# Antibody Fv variants against a Roseobacteraceae DUF2218 domain-containing protein

Target, the DUF2218 domain-containing protein: MRADTTAQGVADTKMASRYLQQLCKHWSHKAETAFDAEKGTIVFESGESVSLKAAFDQLHVEVTTKDSAGLDPFCKVVAEHLERFGFREDFSVTWQTV

Starting Fv, numbered sequentially along each chain: VH: QVQLQESGPGLVKPSETLSLTCTVSGGSISSSLFDWGWIRQPPGKGLEWIGSIESMGFPQYNPSLKSRVTISVDTSKNQFSLKMNSMTAADTAVYYCARTGSGRKTENRRLAFGYLAYWGQGTLVTVSS VL: QSALTQPPSVSGAPGQRVAISCTGSSADVEDGDYIHWYQQLPRTAPKLLIYGDSKRPSGVPDRFSGSQSGTSASLVITGLQPEDEADYFCQSYDIDDERYVFGTGTKVTVL

The two are predicted to dock like this:
Amino acid sequence: MRADTTAQGVADTKMASRYLQQLCKHWSHKAETAFDAEKGTIVFESGESVSLKAAFDQLHVEVTTKDSAGLDPFCKVVAEHLERFGFREDFSVTWQTV
Amino acid sequence: QVQLQESGPGLVKPSETLSLTCTVSGGSISSSLFDWGWIRQPPGKGLEWIGSIESMGFPQYNPSLKSRVTISVDTSKNQFSLKMNSMTAADTAVYYCARTGSGRKTENRRLAFGYLAYWGQGTLVTVSS
Amino acid sequence: QSALTQPPSVSGAPGQRVAISCTGSSADVEDGDYIHWYQQLPRTAPKLLIYGDSKRPSGVPDRFSGSQSGTSASLVITGLQPEDEADYFCQSYDIDDERYVFGTGTKVTVL
């Protein structure tokens, strides 16, 4: 049995690196961040974390929370921020069904 | 219905700091999709964006004002505030607080964001010796 | 220092059509950025009139319409009425810098 504390999402975009870096910069004073043009991690003191990978045509997102009750709310927060950054295009995050 | 109300002094002496507060009712300042902004308008002139803040993000400022502006959020009081240092007569203006709209997908499936849907009444701040 | 360019004034008689242009430089408006519009009646706060390319909030009459091509936009008022005499501002949002840019403003006079 796995704990439901990790979720994976994907968004189709050619701007994946831009949105990755923008999210990491956006939260850099509230969380521990490390990123470059292709990969990023964001770790909050409260236990939430985000891992991002930029492919040519996709942004890959992995969210981890301390417990399962916090997972869906935090996925929503991450998707809403990325979708705001991607407002110039048709951009949305699709979460993997478990 | 979201409502915004500015409060603070109407008169500030030159070189002093302006401190304004925007009180939010009918909605939460902690909602993640909104920017909360300050805009000013000198008498008879146009609108100038001062800065804005999203509750989980950095404040953002007009580059021409950045060196003397601070915007902050107090979620426990459902308020956000403006401090502007080193006031001069050129800073005399009506000061507005505002919030963005919720963002809606258009027919092109793009998010229409960055429009200021709700405004306070405005408060006149006069800088006079 | 950024502002979107608008004519200082336009005028028309009751029942006529007026149009207000709004033009951004490439530094202030990228392709795909929406331009929004506000009406400011005398001594009142601005009110959202058009958002996105052409959407009207509830309560805004359909004689107000917006359109946009590239970094330029237009607000059109048909059937001009005396209460339309106001200042009109366009505005863009730069997501990269999270920055709001207002137009220079246009006074509409009803003759």
């Amino acid at each position: 049995m796995r704990a439901d504390t990790t979720a994976q999402g994907v968004a189709d975009t050619k701007m994946a690196s831009r949105y990755l870096q923008q999210l990491c910069k956006h939260w850099s004073h509230k969380a521990e961040t490390a990123f470059d043009a292709e990969k990023g991690t964001i770790v909050f003191e409260s236990g939430e974390s985000v891992s991002l990978k930029a492919a040519f045509d996709q942004l890959h997102v992995e969210v981890t929370t301390k417990d399962s009750a916090g997972l869906d709310p935090f996925c929503k927060v991450v998707a809403e921020h990325l979708e705001r950054f991607g407002f110039r295009e048709d951009f949305s995050v699709t979460w993997q069904t478990v | 219905q979201v409502q915004l109300q500015e409060s603070g002094p109407g008169l500030v002496k030159p070189s002093e700091t302006l401190s304004l507060t925007c009180t939010v009712s009918g909605g939460s300042i902690s909602s993640s999709l909104f920017d909360w902004g300050w805009i000013r308008q000198p008498p008879g002139k146009g609108l100038e964006w001062i800065g804005s803040i999203e509750s989980m993000g950095f404040p953002q400022y007009n580059p021409s004002l950045k060196s003397r502006v601070t915007i902050s959020v107090d979620t426990s009081k459902n308020q956000f505030s403006l401090k502007m240092n080193s006031m001069t007569a050129a800073d005399t203006a009506v000061y507005y607080c505002a919030r963005t709209g919720s963002g809606r997908k258009t027919e092109n499936r793009r998010l229409a964001f960055g429009y200021l849907a709700y405004w306070g009444q405005g408060t006149l701040v006069t800088v006079s010796s | 220092q950024s502002a979107l360019t608008q004519p200082p004034s336009v005028s028309g008689a009751p029942g006529q059509r007026v149009a207000i242009s709004c033009t951004g430089s490439s530094a202030d408006v990228e392709d795909g950025d929406y331009i929004h519009w506000y009406q400011q009646l005398p001594r009142t706060a601005p009110k959202l009139l058009i958002y996105g390319d052409s959407k009207r909030p509830s309560g805004v009459p359909d004689r107000f319409s917006g359109s946009q091509s590239g970094t330029s936009a237009s607000l059109v008022i048909t059937g001009l009425q005396p209460e339309d005499e106001a200042d009109y501002f366009c505005q863009s949002y730069d997501i990269d810098d999270e920055r709001y840019v207002f137009g220079t403003g246009t006074k509409v006079t009803v003759l």

All structures and outcomes here are computed predictions, untested by experiment.

## 1. Heavy-chain E54Q and G57T

If heavy-chain E54Q and G57T are made, binding is likely to be far poorer than for the starting design. In CDR-H2, E54 hydrogen-bonds to target H26 and H81, while G57 grazes H26 and K30. The variant has no reliable pose. Removing the charge or crowding the glycine site could each be responsible.

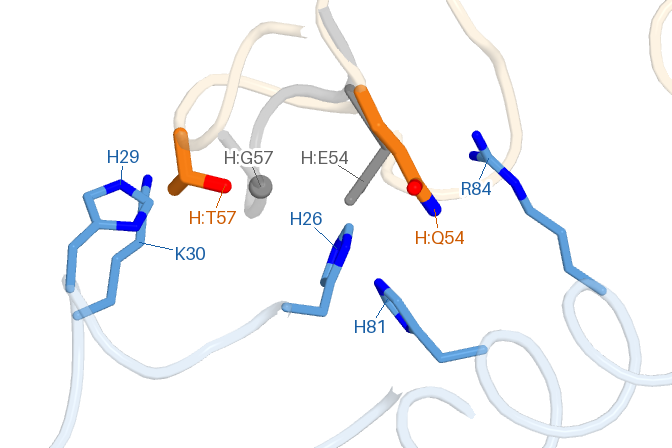
Heavy-chain E54Q and G57T laid onto the earlier pose, with old side chains gray, new ones orange, and target H26, H29, K30, H81 and R84 blue. Throughout, dashed lines are the polar contacts of just the one model drawn; some don't hold up in repeat predictions, and the text doesn't count them.

## 2. Heavy-chain R109S and light-chain I95V

With heavy-chain R109S and light-chain I95V, binding is expected to stay level with the running best, still the starting design. In CDR-H3, serine keeps R109's packing against target D90 but loses its salt bridge. In CDR-L3, valine preserves the backbone hydrogen bond to target Q22 and the packing against R84, F85 and F87, so a smaller branched side chain appears sufficient. Neither substitution is kept.

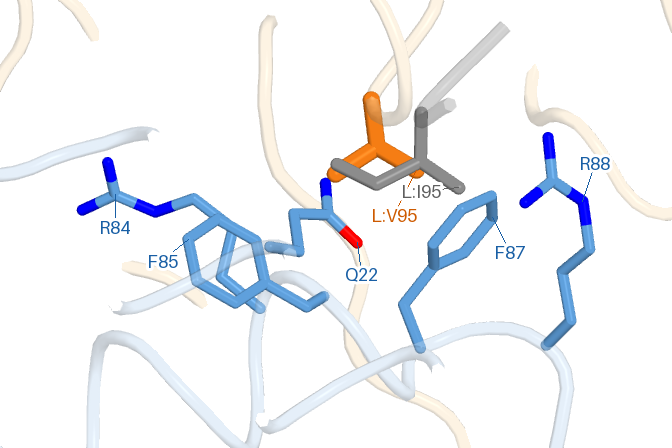
Light-chain I95V with target Q22, R84, F85, F87 and R88.

## 3. Heavy-chain L111R and light-chain Y93L

For heavy-chain L111R with light-chain Y93L, the model expects binding to hold. Arginine trades L111's packing against target R84 and F87 for a salt bridge to E83. Leucine loses Y93's hydrogen bond to R84 and its contact with F87. Heavy-chain F113 now reaches F87, which may compensate. The running best is unchanged.

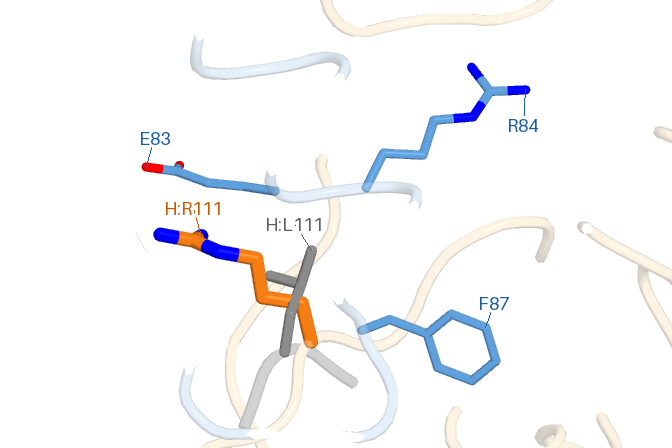
Heavy-chain L111R with target E83, R84 and F87.

## 4. Light-chain Y93V

If light-chain Y93V is made alone, binding is likely to be comparable. Valine keeps neither of the tyrosine's contacts with target R84 and F87, and heavy-chain F113 again takes up F87. The tyrosine seems dispensable in this background, but the substitution is not kept.

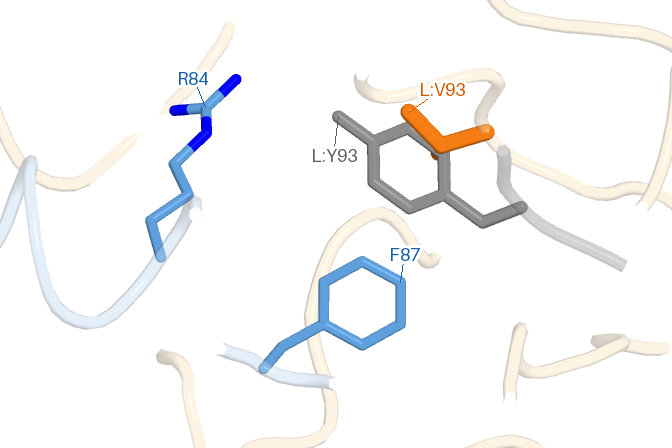
Light-chain Y93V with target R84 and F87.

## 5. Light-chain K55N

Once light-chain K55N is introduced, binding is expected to match the running best. Neither residue at this CDR-L2 position makes a lasting target contact, which fits the indifference to losing a charge. K55 stays.

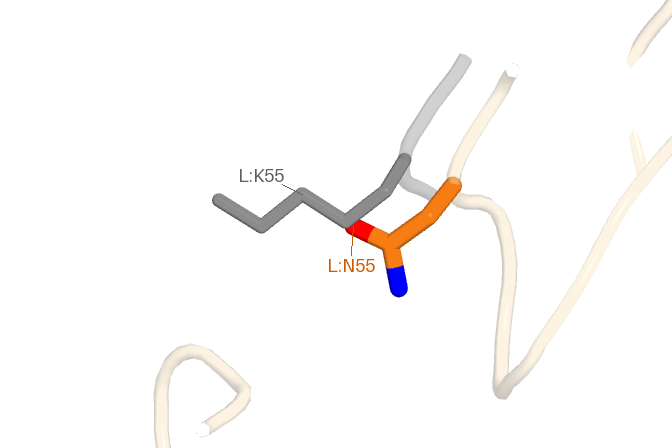
Light-chain K55N, with no target residue close enough to draw.

## 6. Heavy-chain L111F and F113E

For heavy-chain L111F with F113E, the model expects binding to fall sharply. Both original CDR-H3 residues lie against target R84, and L111 also meets F87. No dependable pose remains. Glutamate might pair with arginine in principle, but here it removes a hydrophobic surface while the new ring at 111 may crowd the site. The pair is dropped.

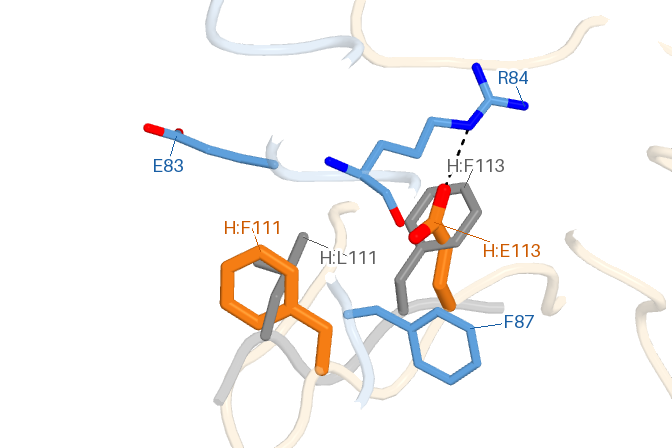
Heavy-chain L111F and F113E with target E83, R84 and F87.

## 7. Heavy-chain E54Y and S55N

If heavy-chain E54Y and S55N are made, binding is likely to be much poorer. Tyrosine replaces the compact acid that bridges target H26 and H81, whereas S55 only brushes K30. The pose is again uncertain, and the pair is dropped. Losing E54 is the plausible link with variant 1, although neither variant isolates it.

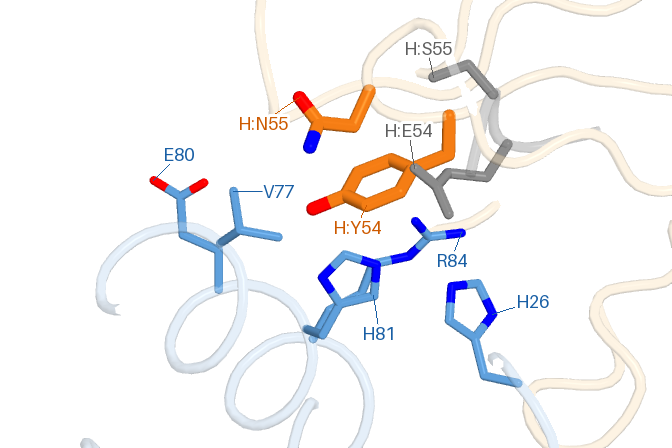
Heavy-chain E54Y and S55N with target H26, V77, E80, H81 and R84.

## 8. Light-chain D94S

With light-chain D94S, binding is expected to stay level with the running best. Serine gives up the salt bridge to target R88 and forms no steady replacement. Light-chain E30, D33 and D96 also pair with R88, probably making one acid expendable. The starting design stands.

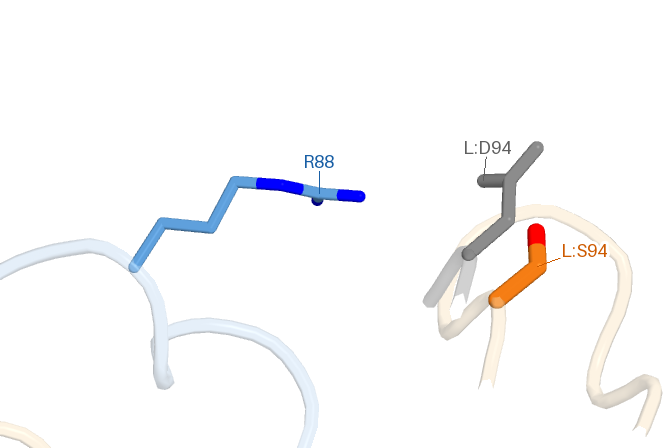
Light-chain D94S with target R88.

## 9. Heavy-chain S31A and F113I

For heavy-chain S31A with F113I, the model expects binding to rise. Position 31 in CDR-H1 goes from no steady contact to a marginal one with target K76. F113 packs against target R84, while isoleucine covers both R84 and F87, suggesting that a branched aliphatic side chain fits well between them.

Elsewhere, heavy-chain L33 gains target R84, F58 gains W27, and the G57 backbone hydrogen-bonds to K30, though a few other contacts lapse. Credit cannot be divided between the substitutions, and both enter the new running best.

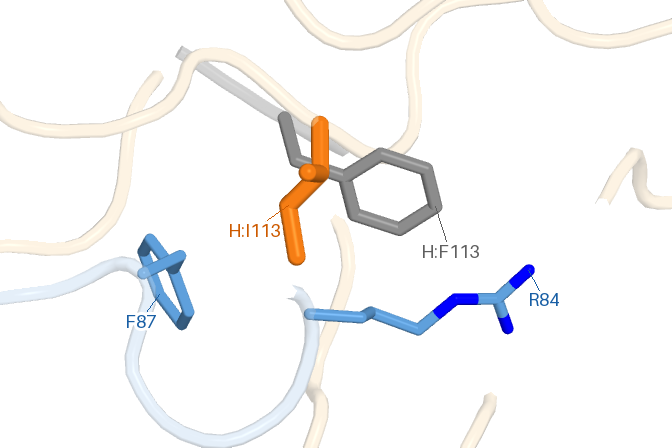
Heavy-chain F113I with target R84 and F87.

## 10. Light-chain Y93H and E98Q

If light-chain Y93H and E98Q are made, binding is likely to be poorer. Histidine loses Y93's hydrogen bond to target R84. E98 packs against and hydrogen-bonds to target H26 in the running best, whereas glutamine merely skims F85. Earlier tolerance at position 93 points toward E98Q, but the background has since changed. Neither is kept.

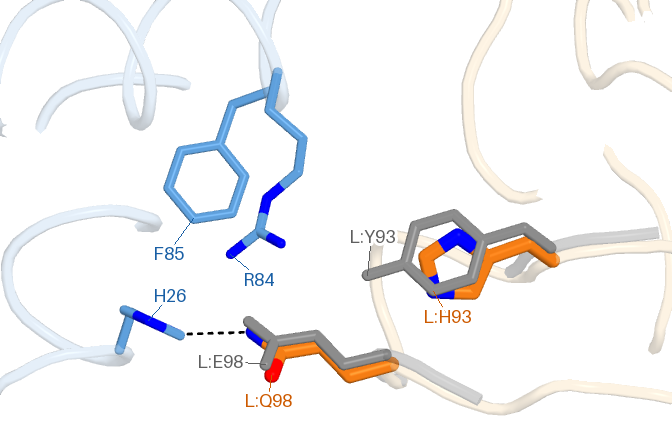
Light-chain E98Q and Y93H with target H26, R84 and F85.

## 11. Heavy-chain F58Y and R109I

Once heavy-chain F58Y and R109I are introduced, binding is expected to decrease relative to the running best. F58 rests against target W27 and K30, but tyrosine lies against H29 instead, and the heavy-chain G57 bond to K30 disappears. Isoleucine loses both of R109's interactions with target D90. Since variant 2 tolerates losing that salt bridge, the CDR-H2 shift may matter more. Both are discarded.

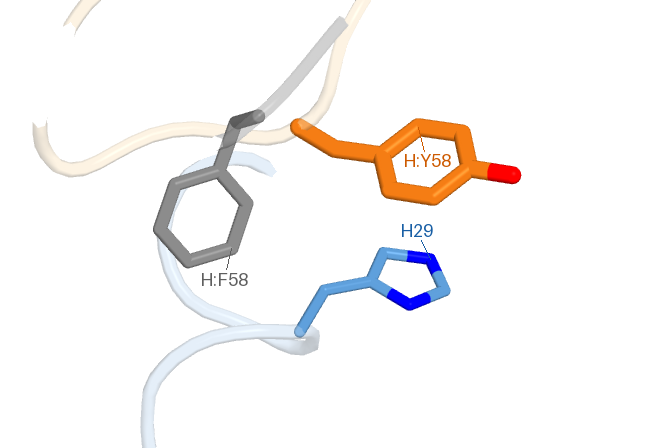
Heavy-chain F58Y with target H29, the old binder laid onto the new pose.

## 12. Heavy-chain S32D and F58L

For heavy-chain S32D with F58L, the model expects binding to fall. S32 lightly touches target K76 and E80, while aspartate only grazes V77. Leucine leaves target W27 and K30 for H29 and a backbone hydrogen bond with H26, and heavy-chain G57 again loses K30. That displacement, or placing an acid near target E80, could explain the decline. The running best stands.

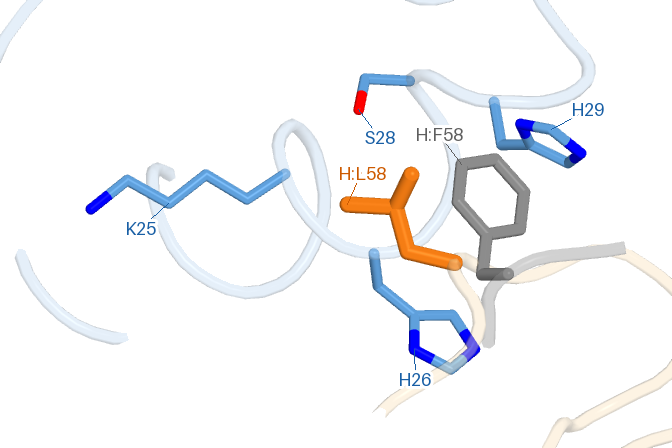
Heavy-chain F58L with target K25, H26, S28 and H29, the old binder laid onto the new pose.

## 13. Heavy-chain T100S

If heavy-chain T100S is made, binding is likely to be better. Neither residue steadily touches the target, so the contacts do not explain the gain. Removing a methyl group near the base of CDR-H3 may help the loop settle. T100S joins the running best.

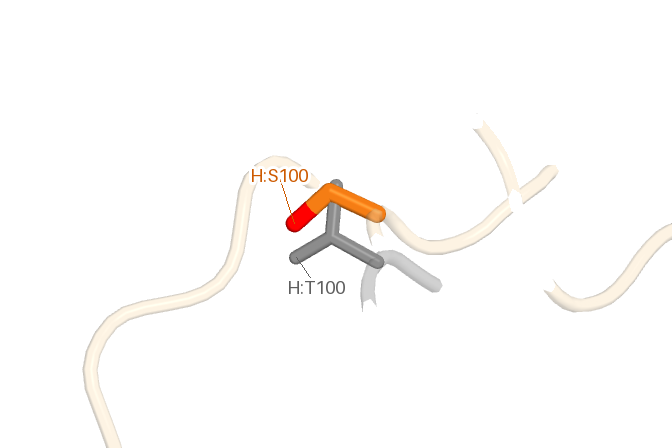
Heavy-chain T100S, with no target residue close enough to draw.

## 14. Heavy-chain S32G and A112I

With heavy-chain S32G and A112I, binding is expected to increase relative to the running best. Glycine drops S32's faint contacts with target K76 and E80, and position 112 has no steady contact before or after. Heavy-chain R110 gains a hydrogen bond to the target F87 backbone, suggesting an indirect effect on loop shape. Both substitutions are carried forward.

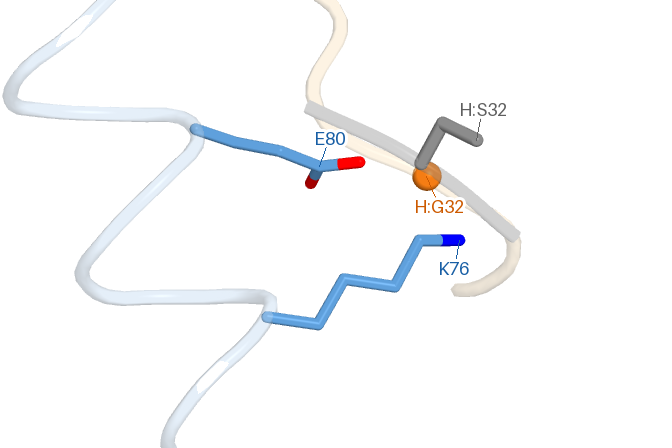
Heavy-chain S32G with target K76 and E80.

## 15. Heavy-chain F58I and L111W

For heavy-chain F58I with L111W, the model expects binding to fall steeply. Isoleucine retains target W27 and K30 and adds H26. Tryptophan packs against target E83 and F87, which L111 now only brushes. These fuller contacts do not explain the loss. As in variant 6, an aromatic ring at 111 may strain the loop, though losing F58 could also contribute. Neither is kept.

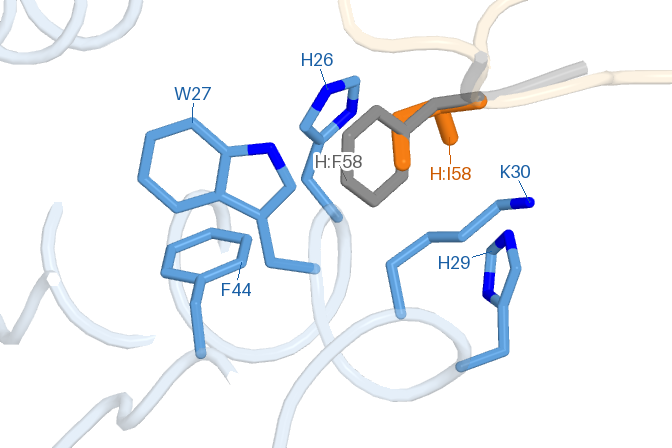
Heavy-chain F58I with target H26, W27, H29, K30 and F44.

## 16. Heavy-chain G103E

If heavy-chain G103E is made, binding is likely to be comparable. Neither residue at this CDR-H3 position holds a target contact. Neighboring R104 gains a salt bridge to target E83 without a predicted benefit, and the substitution is not kept.

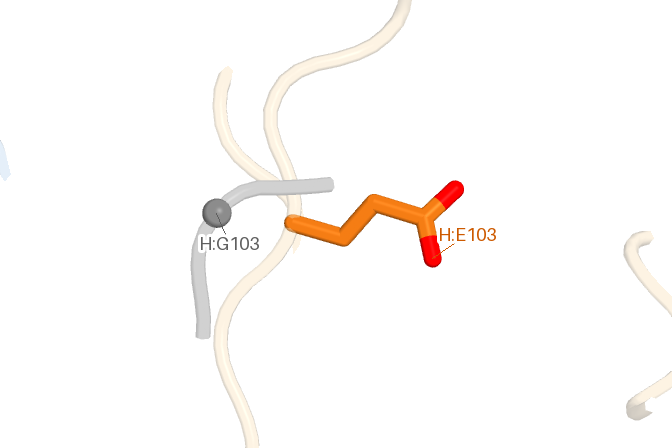
Heavy-chain G103E, with no target residue close enough to draw.

## The best design and what the target favors

Variant 14 is the best overall, combining heavy-chain S31A, S32G, T100S, A112I and F113I. It has a confidently modelled interface and is predicted to bind far better than the starting design.

Final Fv: VH: QVQLQESGPGLVKPSETLSLTCTVSGGSISAGLFDWGWIRQPPGKGLEWIGSIESMGFPQYNPSLKSRVTISVDTSKNQFSLKMNSMTAADTAVYYCARSGSGRKTENRRLIIGYLAYWGQGTLVTVSS VL: QSALTQPPSVSGAPGQRVAISCTGSSADVEDGDYIHWYQQLPRTAPKLLIYGDSKRPSGVPDRFSGSQSGTSASLVITGLQPEDEADYFCQSYDIDDERYVFGTGTKVTVL

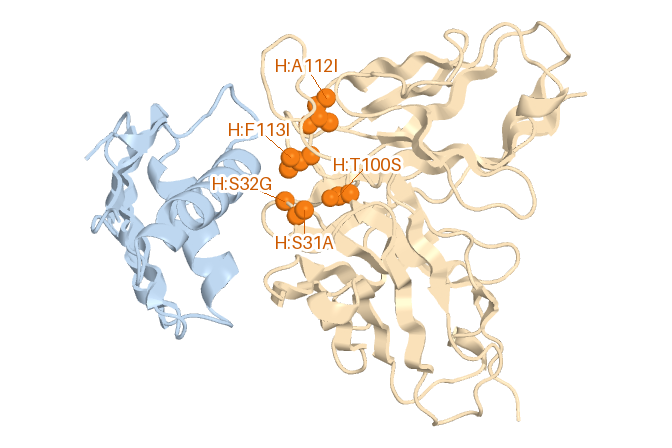
The final complex, with the target pale blue, the binder pale orange and side chains that differ from the start as orange spheres.

The predictions favor aliphatic packing against the patch formed by target R84, F85 and F87, supplied by heavy-chain I113 and light-chain I95, where valine also serves. Heavy-chain D35 balances the charge of R84, and L33 covers target E80 and H81. At the target's histidines they favor acids: heavy-chain E54 for H26 and H81, and light-chain E98 for H26. Heavy-chain G57 and F58 hold the neighboring W27 and K30.

Target R18 and R88 meet light-chain E30, D33 and D96, an acidic cluster that appears able to spare D94. Heavy-chain R110 hydrogen-bonds to the backbone of target F87 and R88, while the R109 salt bridge to D90 seems optional. Positions without steady contacts also deserve attention, since the gains include heavy-chain T100S and the S32G and A112I pair.

The predictions disfavor replacing heavy-chain E54 or F58 or light-chain E98, placing an aromatic at heavy-chain 111, and putting an acid at heavy-chain 32 or 113. Each of these cautions rests on paired substitutions, so the individual causes remain inferences.